Recognition of the UPF0147 protein PYRAB16980 by a nanobody

The target is the UPF0147 protein PYRAB16980, represented here by a sequence that may cover only one domain. The binder is a nanobody of 123 residues.

Target sequence: MSDVEERINQIIQVLREQVVQDTAVPRNIRRAAEQAIEALMNKEKEPAVRAADAIAILEEISEDPNMPLHTRTIIWEVLGALEQIK

Starting binder sequence: QLQLQESGPGLVKPSETLSLTCTVSGGSVSSSSYAWGWIRQPPGKGLEWIGHIIVGEGPSYNPSLENRVTISVDTSKNQFSLKLSSVTAADTAVYYCARGFILNTEVGRFNVRGQGTLVTVSS

Modelled complex:
């Protein structure tokens, strides 16, 4: 497993555990996280393209006023990690 | 609210093994989003990263200590532990258990830390 694939898998783990599985998080935000995971799992595309697609999805909900504070921190960290994937 | 509490003997004899346990409350040690780690501060010195463990990935250790360090997790007790073998006076320090976020790329960066416990290596 390459370093970049390992990093993508870590991002997927965080999104799944901290957003998708947290029922206190609003459904639209959990659904965006699921879509971002699907984009990151699409091995038919280059890692940078997968990261860019996930960024676009997560940015759509990044200013949602209903996002809990701890979830906003998680999304911010995820976006930062995604931006480092080339 | 997540809390970390160190426990173990405060006095250890030279050449023996230092053994500490961290009890986690308000969260799960089995979480795959976090690293569970140990840091220490010798008297009059800065903080030194000892190592951490990520459930499912395994431990990572400070290269200067790696031949003497074991970090492990006990999910049934919601605890993680440190063993440091063959201790000397240089291992006298305040030891902290800590939690860090796995997407943080800096070694030894933790976002939650226990209160610390002094361990003195006698003689």
């Amino acid at each position: 497993m390459s370093d970049v694939e390992e990093r993508i898998n870590q991002i997927i783990q965080v999104l799944r555990e901290q957003v998708v599985q947290d029922t206190a998080v609003p459904r639209n935000i959990r659904r965006a996280a699921e879509q971002a995971i699907e984009a990151l799992m699409n091995k038919e595309k280059e890692p940078a393209v997968r990261a860019a697609d996930a960024i676009a999805i997560l940015e759509e909900i990044s200013e949602d006023p209903n996002m809990p504070l701890h979830t906003r921190t998680i999304i911010w960290e995820v976006l930062g990690a995604l931006e480092q994937i080339k | 609210q997540l809390q970390l509490q160190e426990s173990g003997p405060g006095l250890v004899k030279p050449s023996e093994t230092l053994s500490l346990t961290c009890t986690v409350s308000g969260g799960s040690v089995s979480s795959s989003s976090y690293a569970w780690g140990w840091i220490r501060q010798p008297p009059g010195k800065g903080l030194e990263w000892i190592g951490h463990i990520i459930v499912g990935e395994g431990p990572s250790y400070n290269p200067s200590l790696e031949n003497r360090v074991t970090i492990s997790v006990d999910t049934s007790k919601n605890q993680f532990s440190l063993k440091l073998s063959s201790v000397t006076a240089a291992d006298t320090a305040v030891y902290y258990c800590a939690r860090g976020f796995i997407l943080n790329t800096e070694v030894g960066r933790f976002n939650v830390r226990g209160q610390g416990t002094l361990v003195t290596v006698s003689s």

Residues are numbered sequentially along each chain, not by an antibody scheme. Every structure and outcome here is computed rather than measured, with each effect drawn from a comparison of predicted interfaces.

The site is helical. On the target, Ile11, Val14, Ile74, Val78 and Ala81 supply nonpolar surface, Glu6, Glu17 and Glu77 supply negative charge, and Arg7, Gln10, Gln13, Gln18 and His70 add further polar groups.

The starting binder uses all three recognition loops. In CDR1, Ser31, Ser32 and Ser33 hydrogen-bond to target Glu17, and Ser33 also bonds to target Gln18. In CDR2, Glu57 bonds to target Gln10. In CDR3, Phe101, Ile102 and Leu103 gather around target Val14.

1. The first candidate has arginine in place of Ser32 and isoleucine in place of Glu106. Its predicted affinity comes out far behind that of the starting design. Binder Ser32 originally bonds through its backbone to target Glu17, while binder Glu106 has no lasting target contact. Arginine near a glutamate might seem favorable, but the candidate cannot be placed reliably on the target, and neither change can be blamed alone.

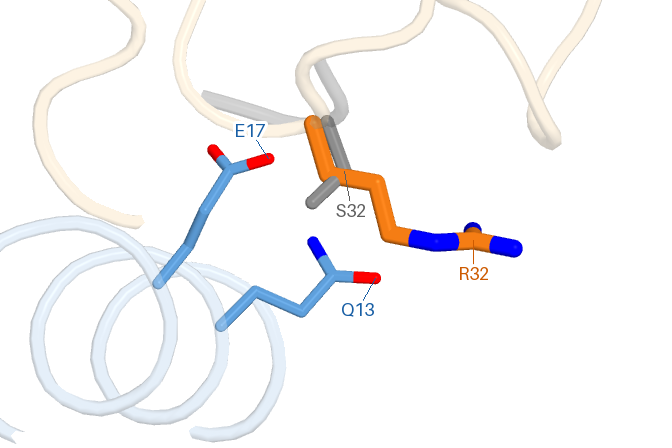
Arginine in place of Ser32 is laid onto the earlier pose near target Gln13 and Glu17, with the old side chain gray, the new one orange and target residues blue. Only one of the repeated predictions is pictured each time, with dashes for its possible hydrogen bonds; a bond that most other predictions lack is treated as absent in the text.

2. With arginine in place of Ser32 and isoleucine in place of Ser33, the binder is predicted to bind more weakly than the starting design. Arg32 only grazes target Gln13 and Glu17. Ile33 lies against target Gln13, Val14, Glu17 and Gln18, but the hydrogen bonds of both serines are gone. Isoleucine has no hydroxyl, and covering polar groups without bonding to them is probably a poor exchange.

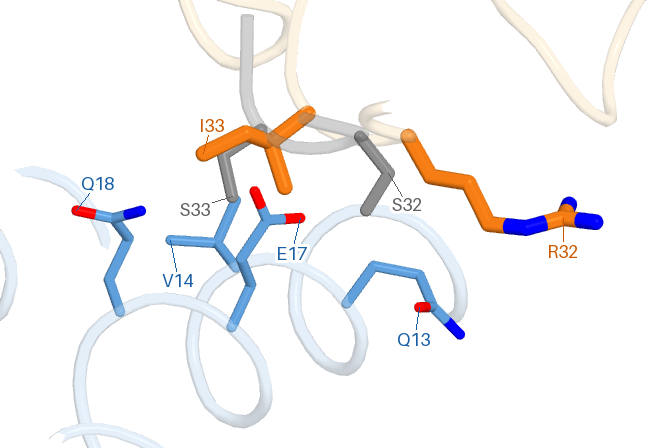
Isoleucine in place of Ser33 and arginine in place of Ser32 appear with target Gln13, Val14, Glu17 and Gln18.

3. Against the starting design, a candidate with phenylalanine in place of Tyr34 and glutamine in place of Ile102 is predicted to lose heavily on binding. Tyr34 had brushed target Gln18, while Ile102 had rested on target Gln10 and Val14 and bonded through its backbone to target Arg7. No dependable arrangement emerges afterward. A polar amide may suit that surface poorly, though the lost tyrosine hydroxyl could also matter.

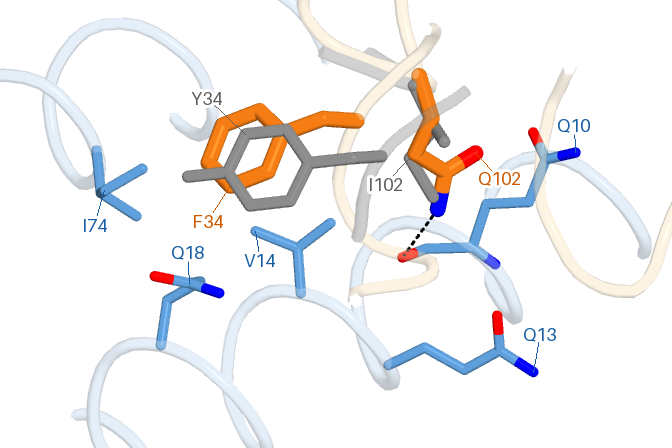
Glutamine in place of Ile102 and phenylalanine in place of Tyr34 appear with target Gln10, Val14, Gln18 and Ile74.

4. Once the binder has lysine in place of Glu57 and aspartate in place of Asn111, its modelled interaction with the target is strengthened. Glu57 had bonded to target Gln10 but held a negative charge close to target Glu6. Lys57 gives up that bond and forms a salt bridge with Glu6. Turning repulsion into attraction is the likely explanation, although the change at binder position 111, which has no stable target contact before or after, is not tested separately. Both changes are carried forward.

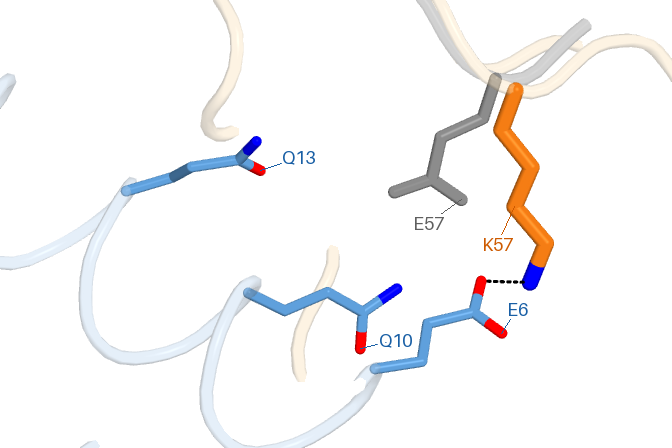
Lysine in place of Glu57 appears with target Glu6, Gln10 and Gln13.

5. Given lysine in place of Ser32 and leucine in place of Ser33, the candidate is expected to fall far short of the best design so far in binding. Both serines had bonded to target Glu17, and Ser33 to target Gln18 as well. The new complex is too uncertain to describe. As in candidate 2, a bulky hydrocarbon at position 33 cannot reproduce the hydroxyl's bonds, which may contribute to the loss.

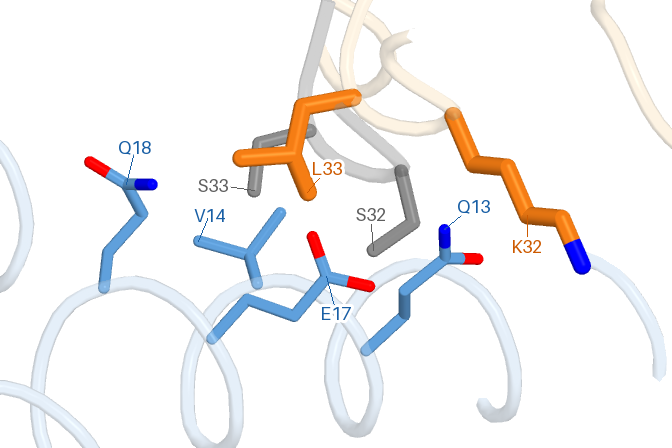
Leucine in place of Ser33 and lysine in place of Ser32 appear with target Gln13, Val14, Glu17 and Gln18.

6. The computed affinity of a candidate with lysine in place of both Ser32 and Asn104 comes out far behind that of the best design so far. In that design, the Ser32 backbone bonds to target Glu17 and Asn104 bonds to target Glu77. Both lysines thus replace partners of acidic residues, yet no credible binding geometry results. Opposite charge alone seems insufficient, perhaps because long side chains fit poorly where short ones sat.

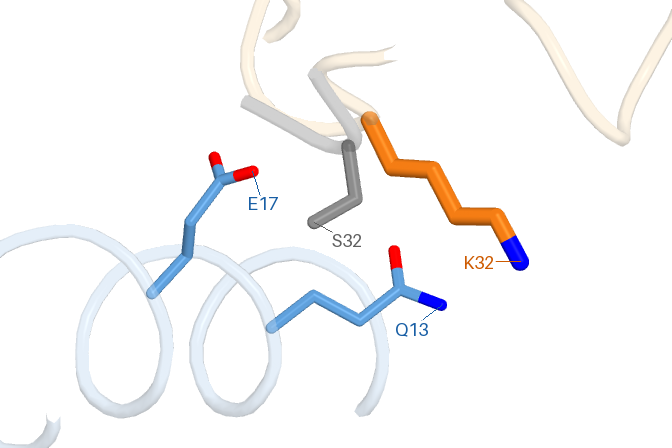
Lysine in place of Ser32 is laid onto the earlier pose near target Gln13 and Glu17.

7. With serine in place of Ile102 and tryptophan in place of Leu103, the binder is predicted to bind about as strongly as the best design so far. Ser102 trades packing against target Gln10 and Val14 for a hydrogen bond to Gln10. Trp103 still covers target Arg7, Gln10, Ile11 and Val14, but meets Ala81 instead of Val78 and loses the backbone bond to Arg7. The binder also shifts: its CDR1 serines give up bonds to target Glu17, Ser31 bonds to target Gln13, Ser33 bonds to the backbone of target Gln10, and binder Gln1 meets target His70. Gains and losses appear to cancel, and the changes are not kept.

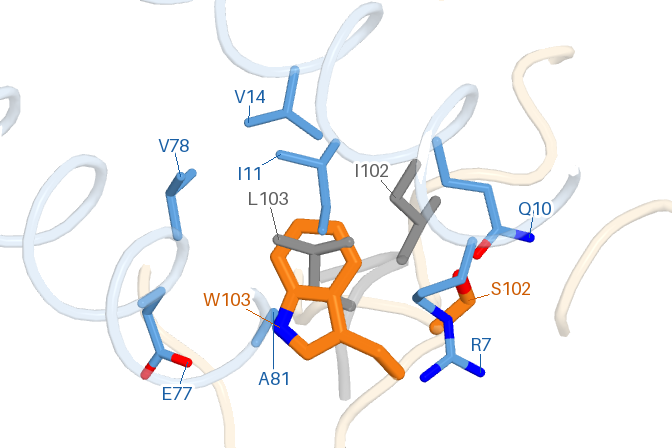
Tryptophan in place of Leu103 and serine in place of Ile102 appear with target Arg7, Gln10, Ile11, Val14, Val78 and Ala81.

8. Against the best design so far, alanine in place of Ser31 with lysine in place of Ser33 is predicted to lose by a wide margin. The changes remove hydroxyls that had engaged target Glu17 and, from position 33, target Gln18. The candidate finds no well-defined position, suggesting that a positive charge does not make up for these short hydrogen-bonding groups.

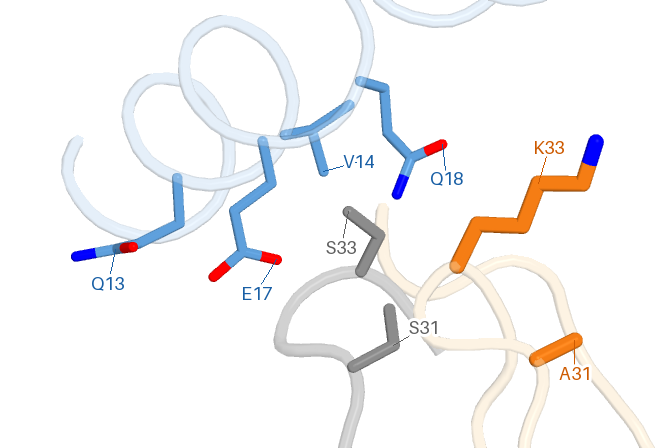
Lysine in place of Ser33 and alanine in place of Ser31 appear with target Gln13, Val14, Glu17 and Gln18.

9. Once the binder has isoleucine in place of Ser31 and glutamine in place of Tyr34, the modelled interaction is severely undermined. Ser31 had bonded to target Glu17, and Tyr34 had lightly touched target Gln18, His70 and Ile74. The new contacts cannot be assigned reliably. Loss of the serine hydroxyl, the aromatic ring or both could be responsible.

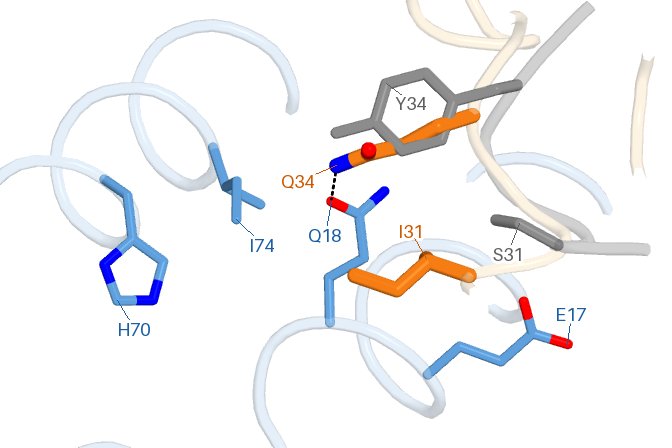
Isoleucine in place of Ser31 and glutamine in place of Tyr34 appear with target Glu17, Gln18, His70 and Ile74.

10. Given histidine in place of each of Ser31, Ser33 and Asn104, the candidate is expected to bind far less well than the best design so far. The original residues had bonded to target Glu17, Gln18 and Glu77 between them, and their replacement leaves the binder's placement unresolved. Histidine can form hydrogen bonds, but its ring is larger and presents them differently, so size and geometry probably matter as well as polarity.

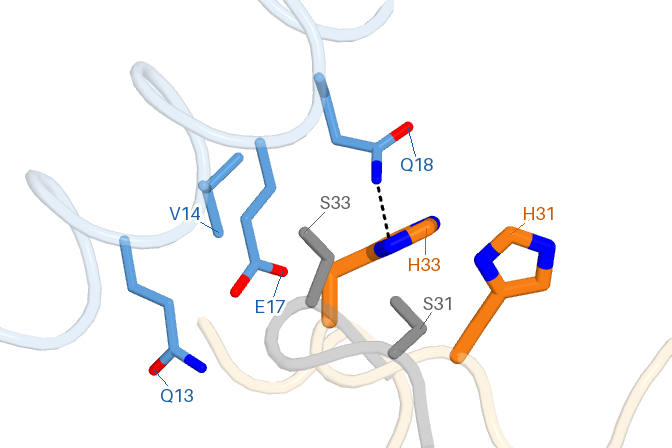
Histidines in place of Ser33 and Ser31 appear with target Gln13, Val14, Glu17 and Gln18.

11. This candidate has arginine in place of Lys57, asparagine in place of Ile102 and serine in place of Gly108. Its predicted affinity trails far behind that of the best design so far. Lys57 had paired with target Glu6, Ile102 had lain against target Gln10 and Val14, and Gly108 had no persistent partner. No trustworthy complex emerges. Since arginine preserves the charge, lost nonpolar contact at 102 or lost flexibility at 108 is plausible, but the causes cannot be separated.

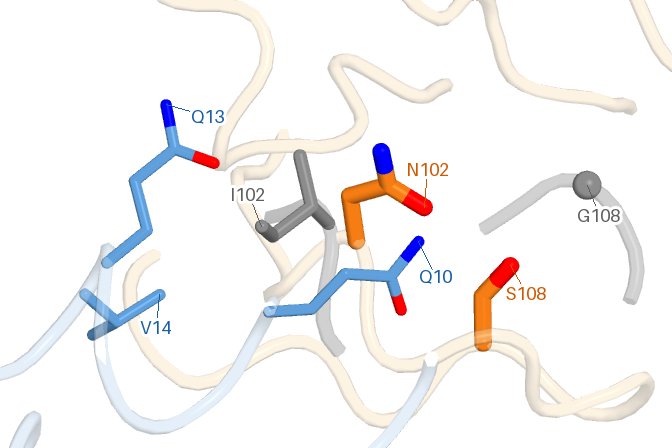
Asparagine in place of Ile102 and serine in place of Gly108 appear with target Gln10, Gln13 and Val14.

12. With valine in place of Thr105 and asparagine in place of Val107, the binder is predicted to bind more strongly than the best design so far. Neither CDR3 position holds a steady contact with the target, before or after. Elsewhere, binder Ser32 settles against target Gln13 and binder Ile102 loses its contact with target Val14. These contacts do not explain the gain, which may reflect loop shape. Both changes are carried forward.

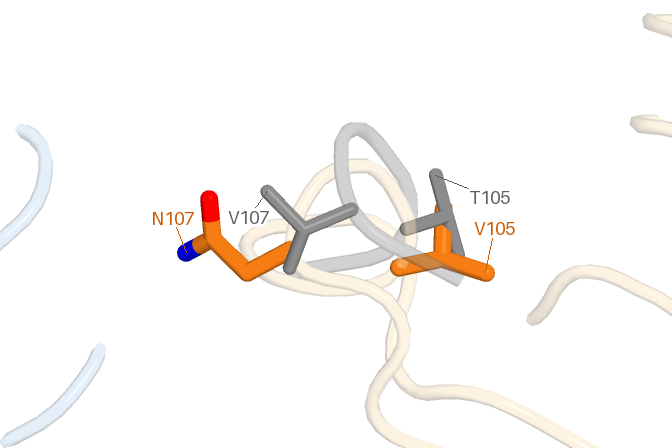
Valine in place of Thr105 and asparagine in place of Val107 appear with no target residue near enough to draw.

13. Against the best design so far, a candidate with tyrosine in place of Ala35, leucine in place of Phe101 and serine in place of Asn107 is predicted to win on binding. Leu101 meets target Val14, Ile74 and Glu77 just as phenylalanine did, so an aromatic ring seems unnecessary there. Positions 35 and 107 still lack stable target contacts, but binder Tyr34 now rests against target Gln18. The neighboring Tyr35 may help position it, although no single change can be credited. All three are carried forward.

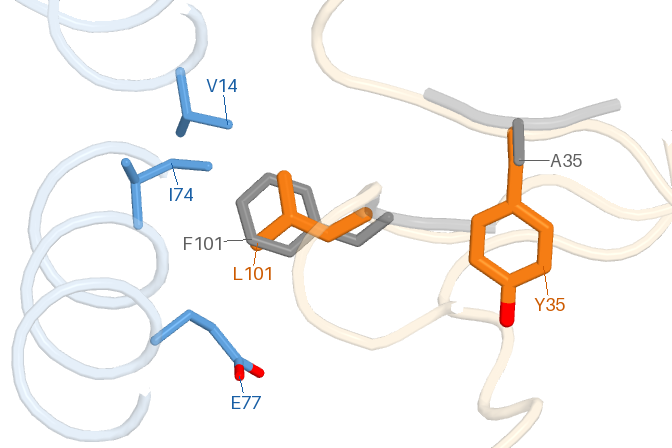
Leucine in place of Phe101 and tyrosine in place of Ala35 appear with target Val14, Ile74 and Glu77.

14. Once the binder has tryptophan in place of Tyr34 and glutamate in place of Asn104, the modelled interaction is weakened. Trp34 stays against target Gln18 but lacks the tyrosine's hydrogen bond to it. Glu104 touches target Glu77, setting like charges together where asparagine had made a hydrogen bond, and the salt bridge from binder Arg109 to Glu77 disappears. A new bond from binder Ser32 to target Glu17 apparently does not offset these costs.

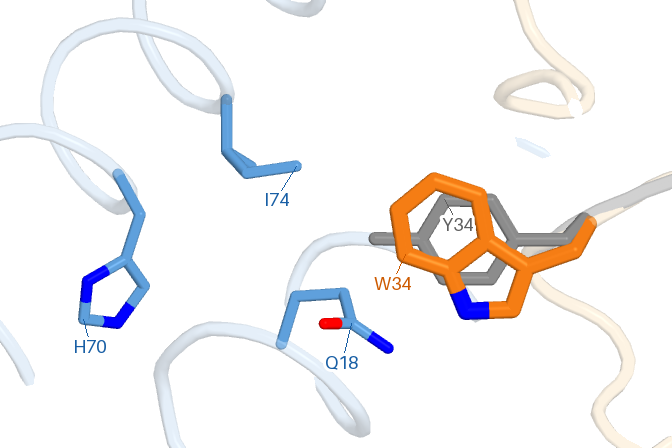
Tryptophan in place of Tyr34 appears with target Gln18, His70 and Ile74.

15. Given arginine in place of Tyr34, methionine in place of Leu101 and tyrosine in place of Ile102, the candidate is expected to fall far short of the best design so far in binding. Tyr34 had engaged target Gln18, Leu101 had covered target Val14, Ile74 and Glu77, and Ile102 had met target Gln10. No convincing arrangement survives. Longer or bulkier side chains in two loops may spoil the fit, but their individual effects are unknown.

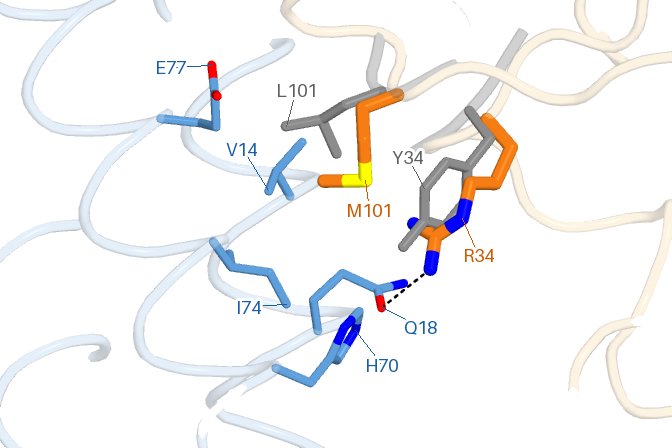
Methionine in place of Leu101 and arginine in place of Tyr34 appear with target Val14, Gln18, His70, Ile74 and Glu77.

16. With glycine in place of Ser31 and lysine in place of both Ser32 and Tyr34, computed affinity comes out far behind that of the best design so far. Lys34 forms a salt bridge with target Glu17, while Lys32 leans on target Gln13 and bonds to Glu17 through its backbone. However, the hydrogen bonds from Ser31 to target Glu17 and from Tyr34 to target Gln18 are lost. Binder Ser33 moves its packing from target Gln18 to Gln13, Val14 and Glu17, and binder Leu101 and Leu103 lose contact with target Ile74 and Gln10, respectively. The disturbance across both loops probably outweighs the new ion pair.

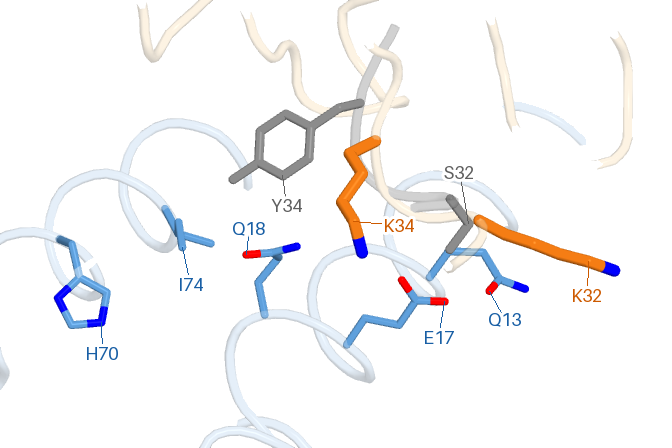
Lysines in place of Tyr34 and Ser32 appear with target Gln13, Glu17, Gln18, His70 and Ile74.

The best design overall is candidate 13, which is predicted to bind far better than the start and has a confidently modelled interface. It differs from the start by Tyr35, Lys57, Leu101, Val105, Ser107 and Asp111.

Final binder sequence: QLQLQESGPGLVKPSETLSLTCTVSGGSVSSSSYYWGWIRQPPGKGLEWIGHIIVGKGPSYNPSLENRVTISVDTSKNQFSLKLSSVTAADTAVYYCARGLILNVESGRFDVRGQGTLVTVSS

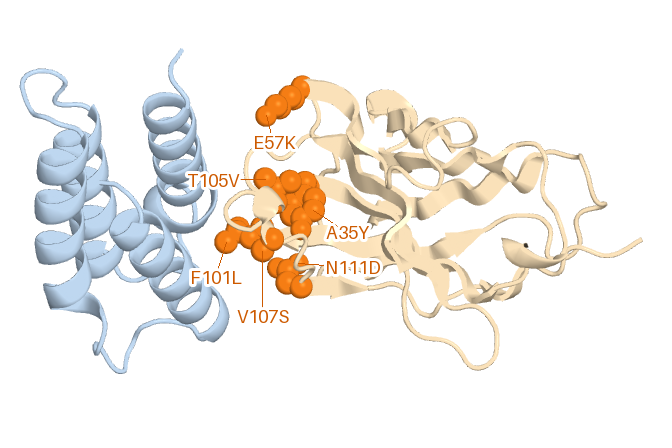
The final complex shows the target in pale blue and the binder in pale orange, with side chains that differ from the start as orange spheres.

For this target, the predictions favor a nonpolar CDR3 patch flanked by well-placed polar groups. Binder Leu101 covers target Val14, Ile74 and Glu77, and binder Ile102 rests on target Gln10. Binder Leu103 lies against target Gln10, Ile11, Val14, Val78 and Ala81 while its backbone bonds to target Arg7. Aliphatic side chains suit this patch, although serine at 102 paired with tryptophan at 103 does about as well in a shifted pose.

In CDR1, the predictions favor small hydroxyl side chains at 31 and 33 for target Glu17 and Gln18, and tyrosine at 34 for Gln18. They also favor lysine at 57 opposite target Glu6, and asparagine at 104 with arginine at 109 opposite target Glu77.

They disfavor acidic side chains beside target Glu6 or Glu77, bulky replacements for the CDR1 serines, and lysine or arginine added to CDR1 merely because target Glu17 is near. Because every candidate combines changes, these preferences are inferences from combinations rather than isolated effects.